# Fitting a minibinder to an ArsR-type helix-turn-helix domain

This site posed a problem of mixed chemistry: nonpolar side chains lay among serines, glutamines and charged residues, across helices, strands and loops. Covering such a surface displaces water, and any polar group buried along the way generally needs a new partner. The target was an HTH arsR-type domain-containing protein from Alphaproteobacteria, and the binder was a helical miniprotein of 85 residues.

Target sequence: MSAIGIPTSEFTRQAGEATRLLKVMANECRLLVLCYLAEAGELSVGELIDRVGLSQSALSQHLAKLREEGIVATRKDAQCVFYRVCDPKAEQVLVLLHQIFCPELGNTSARELESGENA

Starting binder sequence: DEEEGEEEAEIEKADAMAHFEVLAALAAEGKASPEETRENLAEIARNYAPYLSPDALALLERFQNDPSLILSEANTEEFYRYVRQ

Co-folded model of the target and the binder:
Amino acid sequence: MSAIGIPTSEFTRQAGEATRLLKVMANECRLLVLCYLAEAGELSVGELIDRVGLSQSALSQHLAKLREEGIVATRKDAQCVFYRVCDPKAEQVLVLLHQIFCPELGNTSARELESGENA
Amino acid sequence: DEEEGEEEAEIEKADAMAHFEVLAALAAEGKASPEETRENLAEIARNYAPYLSPDALALLERFQNDPSLILSEANTEEFYRYVRQ
Repeated sequence: MSAIGIPTSEFTRQAGEATRLLKVMANECRLLVLCYLAEAGELSVGELIDRVGLSQSALSQHLAKLREEGIVATRKDAQCVFYRVCDPKAEQVLVLLHQIFCPELGNTSARELESGENA
Repeated sequence: DEEEGEEEAEIEKADAMAHFEVLAALAAEGKASPEETRENLAEIARNYAPYLSPDALALLERFQNDPSLILSEANTEEFYRYVRQ
């Protein structure tokens, strides 16, 4: 307990993991890639490049970072490579951000609220 | 046990393979011109040279000279094998 008011070593460790996740996700290009992947479930690299409007080098760099951090996983089918979000924590953050900043795109969430799934 | 140096090298090798895999997939899906593929392969070679074996670098040079080679699974798997050496 060296830092002011930090309760336990477990809280400090969890804050570090959360910070690492947030730092990786705190990039507009990576967030956009993740949002498309989460929405589709899985996309090939060619489908991603068509959607995100990034250069090939930029997309490659961001996918590599996401893969290295364990946020996305790949599978190959012949010469196509498919990406998907595989980190449940990242997925939860994406859902939250999508609901906050993209209410129209979060129509499932809006329908759940309107349909009285209650709340 | 060369822990930190080996760990960073393994991260950079995985990074290089991930970059290459994306470029090969873009080419296979018709999303990259040969010129774009060549330029991006050259960037991989420059950025990852300290972590890539001479065989991997030589293969990247061959791919730069003929980008259609990365459309072959045999060639891309050979690259990954050389990176993992």

All structures and binding outcomes described here were computed, not measured. At each step a script mutated the working design, meaning the best binder so far.

## The contacts of binder helices 1 and 2

Step 1 made E21M/L26H in helix 1. Binder E21 had formed a salt bridge with target R67 and rested against V81, while binder L26 had lain against target V45, I49 and Q56. The pair was predicted to be strongly deleterious. No reliable binding pose emerged, plausibly because one mutation removed a charge pair and the other put a polar ring on a largely nonpolar patch.

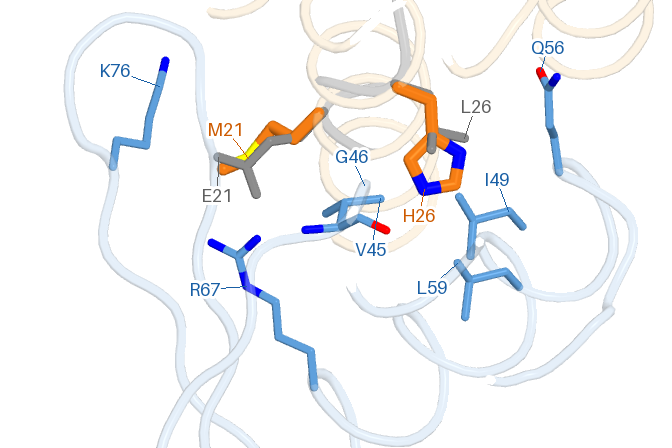
E21M/L26H overlaid on the earlier pose, with old side chains in gray, new ones in orange and target residues, including V45, I49, Q56 and R67, in blue. Only one of the repeated predictions is pictured each time, with dashes for its possible hydrogen bonds; the discussion ignores those that don't recur across predictions.

In step 2, E21R/N40D changed the same glutamate along with binder N40, which had hydrogen-bonded to target Q56. This was computed to be highly unfavorable, and the binder could not be placed with confidence. Arginine may have been repelled by target R67, and aspartate lacks the donor group of asparagine, but the effects could not be separated.

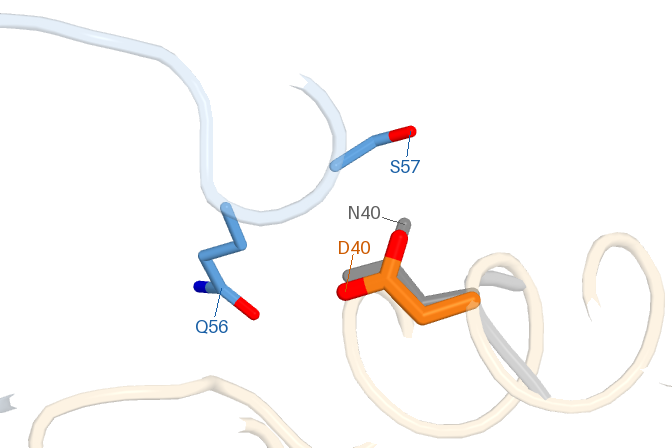
N40D overlaid on the earlier pose, beside target Q56 and S57.

Step 3, D15N, removed the charge from a binder residue that had only grazed target A64 and E68. It was predicted to be neutral and was not kept. Asparagine made equally marginal contact, suggesting that this charge mattered little. Elsewhere, the backbone of binder K31 lost its hydrogen bond to target Q56.

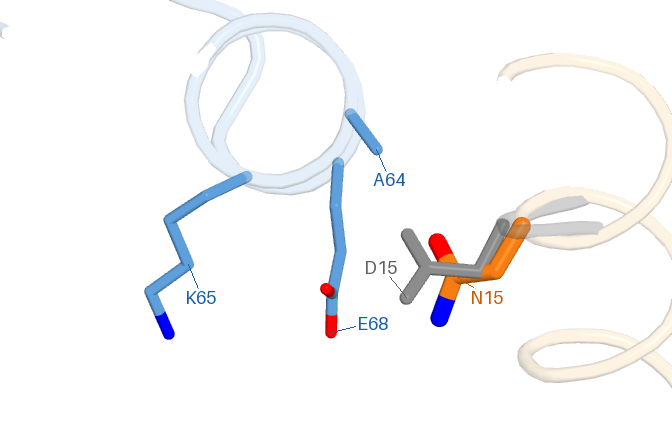
D15N near target A64, K65 and E68.

Step 4 was H19D/E39R. Binder H19 had hydrogen-bonded to target S60 and leaned on S60 and Q61, whereas binder E39 had no lasting target contact. The combination was predicted to be severely deleterious and gave no dependable pose. The cost of partly burying a carboxylate at position 19 was one possible cause, though the arginine could have contributed.

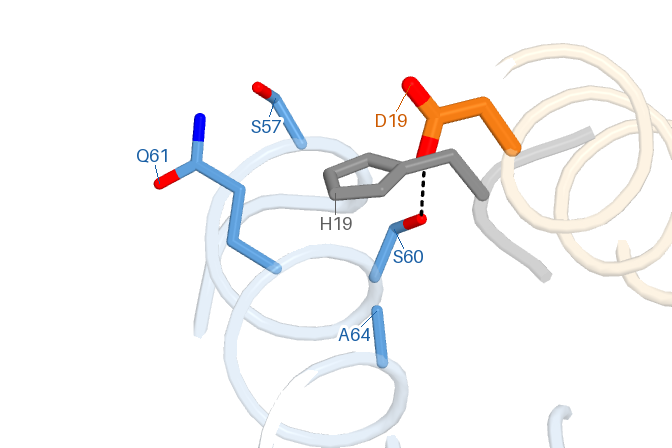
H19D with target S57, S60, Q61 and A64.

Step 5 introduced E29V/E36N. Binder E29 had hydrogen-bonded to target S44 and the backbone of G46 while touching C80, and binder E36 had hydrogen-bonded to target Q56. Replacing both was computed to be very unfavorable, leaving the binding mode unresolved. A valine side chain cannot accept hydrogen bonds, and the shorter asparagine may not have reached its partner.

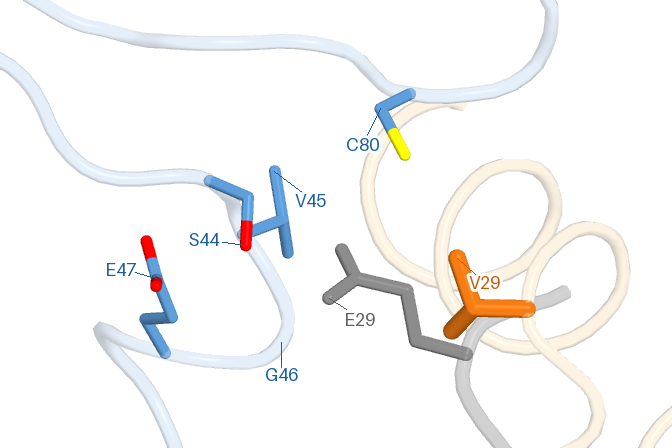
E29V beside target S44, G46 and C80.

## The middle of binder helix 1

In step 6, F20L replaced a binder phenylalanine that had no persistent contact with the target. The mutation was predicted to be deleterious, so the starting sequence remained the working design. Leucine made no regular contact either, and the interface offered no explanation.

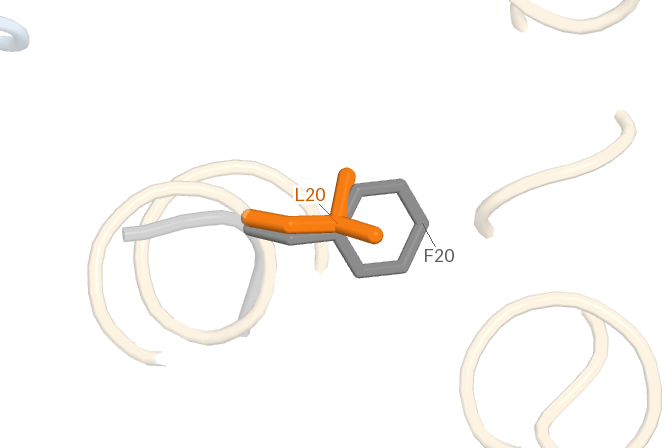
F20L, with no target residue near enough to be drawn.

Step 7, A18V, enlarged a binder side chain that had rested on target A64. It was computed to be strongly favorable and entered the working design. Valine kept that contact and also reached target R67, suggesting that its extra methyl groups filled space that alanine had left open. Around target Q56, binder N40 gained packing while binder K31 and E36 lost hydrogen bonds. Binder V22 also lost contact with target L63.

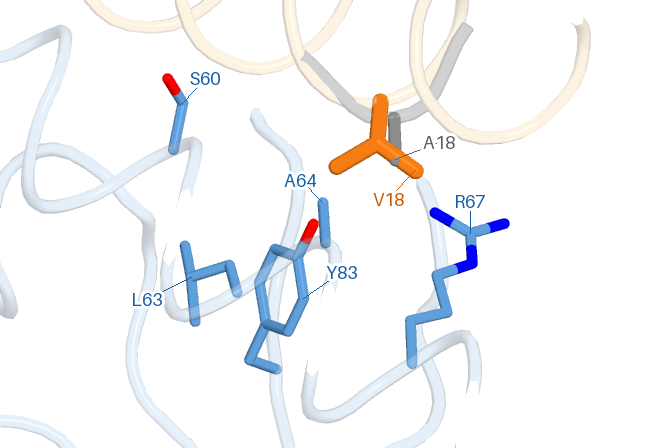
A18V facing target L63, A64 and R67.

Step 8 combined H19D/A25S. Binder H19 still had its contacts with target S60 and Q61, and binder A25 had sat against target V45 and V81. The result was predicted to be deleterious. Aspartate kept a hydrogen bond to target S60 but lost the ring's packing. Serine retained alanine's contacts, added target C80 and hydrogen-bonded to the backbone of target V81. Several nearby contacts lapsed, including that of binder L23 with target Q56. As in step 4, a carboxylate at position 19 was a possible liability, though it was not tested alone.

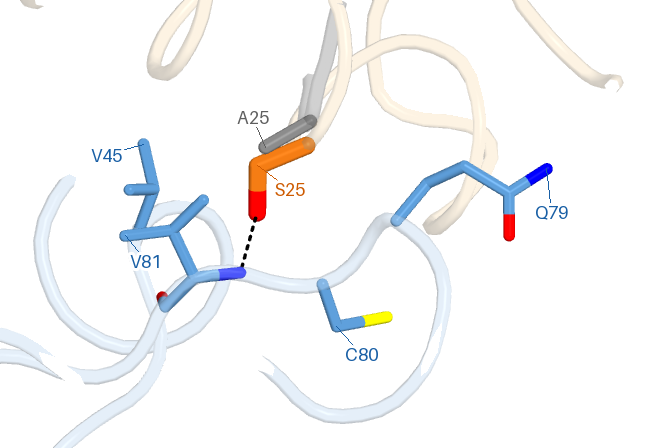
A25S with target V45, Q79, C80 and V81.

In step 9, V22H/S72G altered binder V22, which had nestled against target V45 and S60, and binder S72, a loop residue that only brushed target Q79. The variant was computed to be highly unfavorable and had no trustworthy pose. Histidine may have been too bulky or polar for the valine's place, and glycine may have loosened the loop.

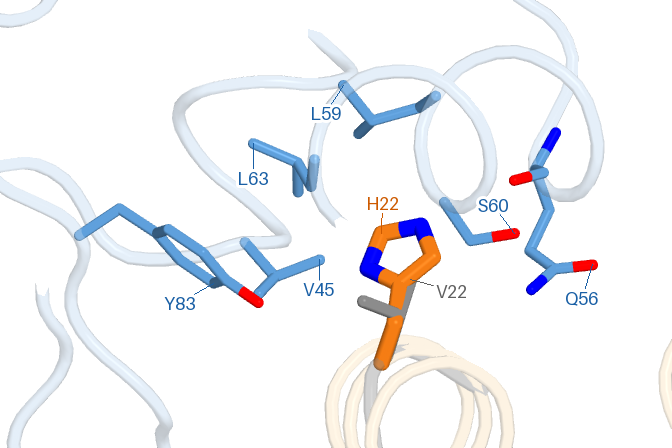
V22H overlaid on the earlier pose, among target V45, L59, S60, L63 and Y83.

Step 10 made D15P/V18E. Binder D15 had been near the like-charged target E68, and binder V18 had contacted target A64 and R67. Together the mutations were predicted to be deleterious. Glutamate preserved those contacts and even formed a salt bridge with target R67, while proline scarcely met target A64. Proline's disruption of helical hydrogen bonding, or the cost of taking glutamate out of water, may have outweighed the new charge pair.

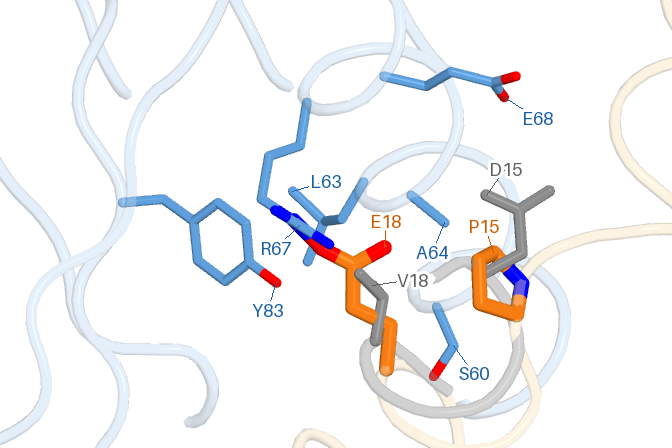
D15P/V18E opposite target A64, R67 and E68.

Step 11, V22L/Y80R, changed the binder valine lying on target V45 and S60, together with a helix 5 tyrosine that had skimmed target K76. This was computed to be strongly unfavorable. With no reliable pose to inspect, crowding by leucine and repulsion between arginine and target K76 both remained conjectures.

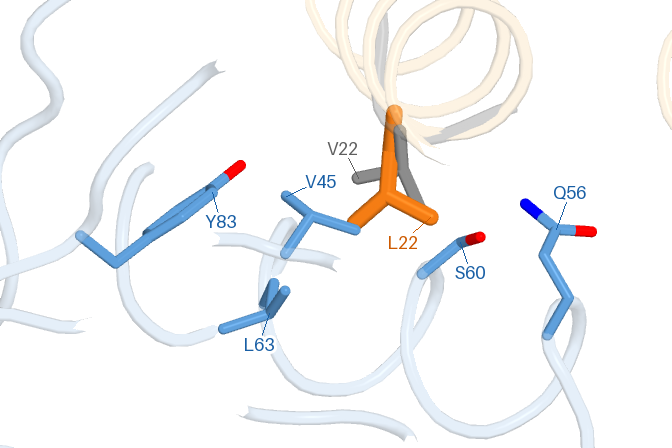
V22L near target V45, S60, L63 and Y83.

Step 12 was V22L/L23A, pairing the same valine replacement with shortening of binder L23, which had rested on target Q56. It was predicted to be deleterious, and the working design still carried only A18V. The new leucine reached target L59, L63 and Y83 as well as V45 and S60, but alanine hardly met target Q56, and binder A25 lost contact with target V81. A larger residue at position 22 may have propped the helix away from the strand. Poor tolerance of bulk would also fit steps 9 and 11, although each variant carried a second mutation.

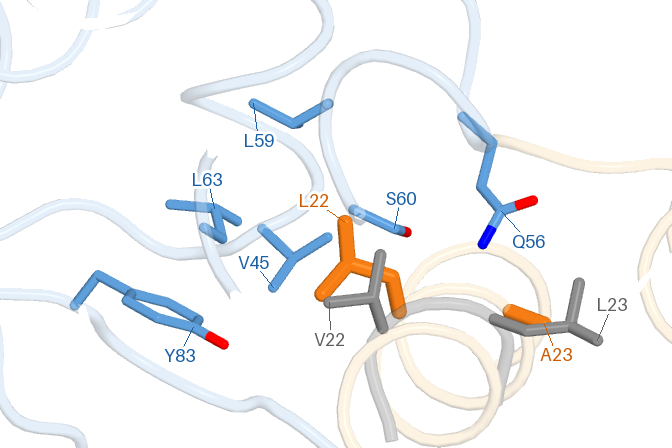
V22L/L23A with target V45, Q56, L59, L63 and Y83.

## The target's strands and the flanks of the interface

Step 13, E73T, changed a binder residue in helix 5 that had made only glancing contact with target Q79. Its effect was predicted to be neutral, and it was not carried forward. Threonine stayed just as peripheral, which probably explained the indifference, although binder V18 picked up a contact with target L63.

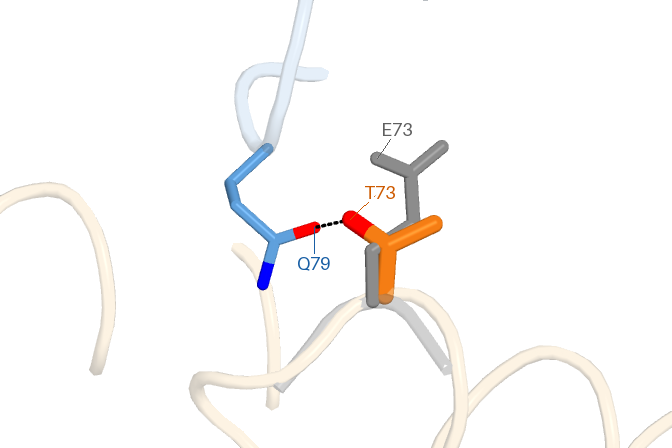
E73T next to target Q79.

Step 14 introduced A25S/T37I. Binder A25 had lain against target V45 and V81, while binder T37 had no consistent target contact. The pair was predicted to be beneficial, and both mutations joined A18V in the working design. Serine again added target C80 and a hydrogen bond to the backbone of target V81, and isoleucine stayed out of steady contact. Binder V18 gained target L63, while binder E21 lost target V81.

A small hydroxyl can satisfy an exposed strand backbone without demanding much room, which made serine a plausible source of the gain. It also suggested that H19D had been the burden in step 8. However, serine was never tested alone, and isoleucine might have helped within the binder.

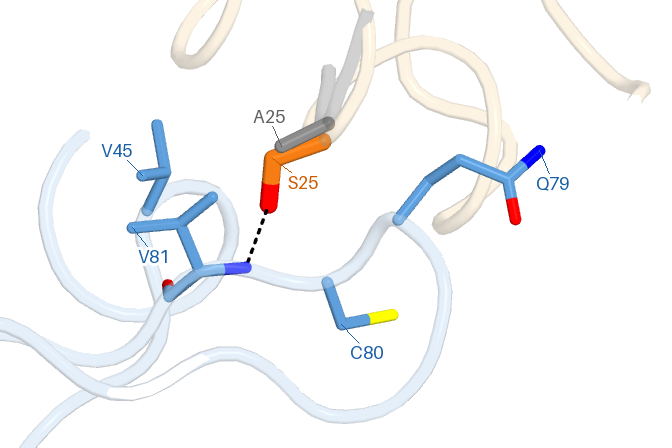
A25S alongside target V45, Q79, C80 and V81.

In step 15, E21D/E29N shortened two binder glutamates. By then binder E21 formed its salt bridge with target K76, and binder E29 still engaged target S44, G46 and C80. The change was computed to be very unfavorable. Aspartate kept the salt bridge and touched target V81, but asparagine lost the hydrogen bonds and merely grazed target G46. Binder S25 also parted from target C80. As in step 5, this pointed to a need for glutamate's reach and acceptor oxygens at position 29, without proving it.

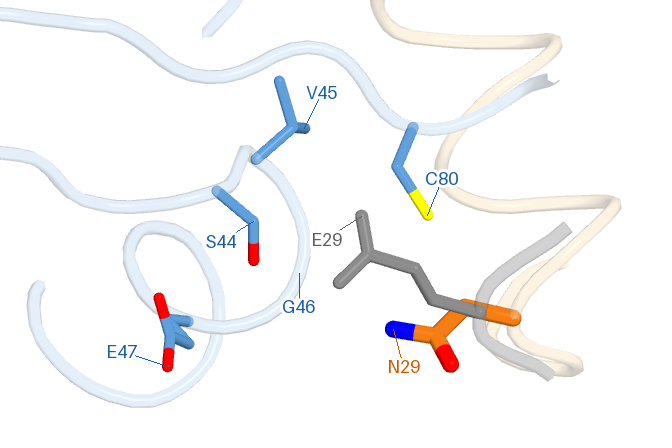
E29N near target S44, G46 and C80.

Step 16 made E3G/H19A. Binder E3 had no sustained target contact, whereas binder H19 had hydrogen-bonded to target S60 and lain against S60 and Q61. The variant was predicted to be neutral and was not adopted. Alanine only brushed target Q56 and S60, and binder V18 lost contact with target R67. Unless E3G compensated, the histidine's contacts were apparently dispensable, so any harm from H19D more likely came from adding aspartate than from removing histidine.

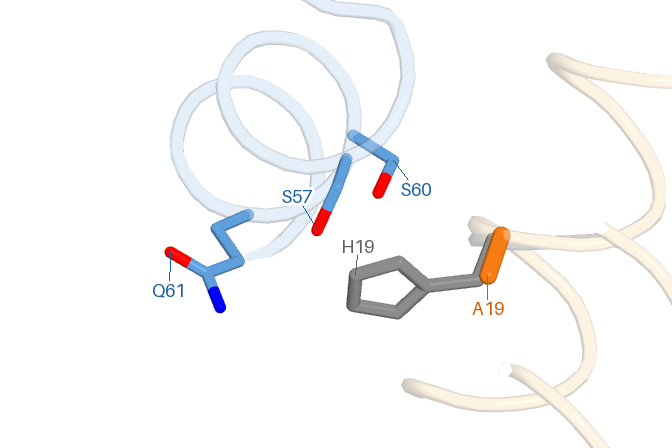
H19A with target S57, S60 and Q61.

## The interface as a whole

The best design overall carried A18V/A25S/T37I, a combination computed to be far more favorable than the starting sequence.

Final binder sequence: DEEEGEEEAEIEKADAMVHFEVLASLAAEGKASPEEIRENLAEIARNYAPYLSPDALALLERFQNDPSLILSEANTEEFYRYVRQ

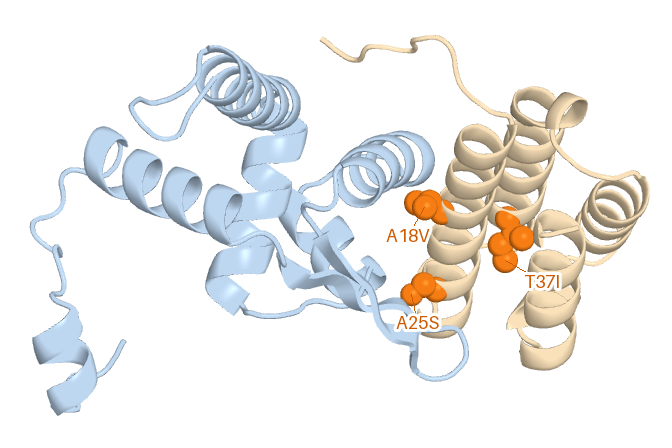
The whole final complex, with the target in pale blue, the binder in pale orange and the side chains changed by A18V/A25S/T37I as orange spheres.

The predictions favored an interface carried by binder helix 1, with side chains matched to the available space. Valine suited position 18, against target L63, A64 and R67, and provided the clearest gain from a single mutation. The preferred design also kept a compact valine at 22 and a nonpolar leucine at 26, both over target V45. It had serine at 25, adopted together with isoleucine at 37, to bond with the backbone of target V81. An acidic residue at 21 paired with target K76, and a full-length glutamate at 29 reached target S44 and the backbone of G46.

Around this helix, binder K31 and E77 formed modelled salt bridges with target D50 and K76, and binder N40 and E43 hydrogen-bonded to target Q56 and S57, although their individual worth was not established. Binder positions 15, 19 and 73 appeared to tolerate asparagine, alanine and threonine, respectively.

Mostly on the evidence of paired mutations, the predictions argued against larger residues at binder position 22, aspartate at 19, histidine at 26, loss of the acid at 21, shorter side chains at 29, and proline at 15 together with glutamate at 18. They also favored keeping binder F20 over leucine, even though it had no lasting contact with the target.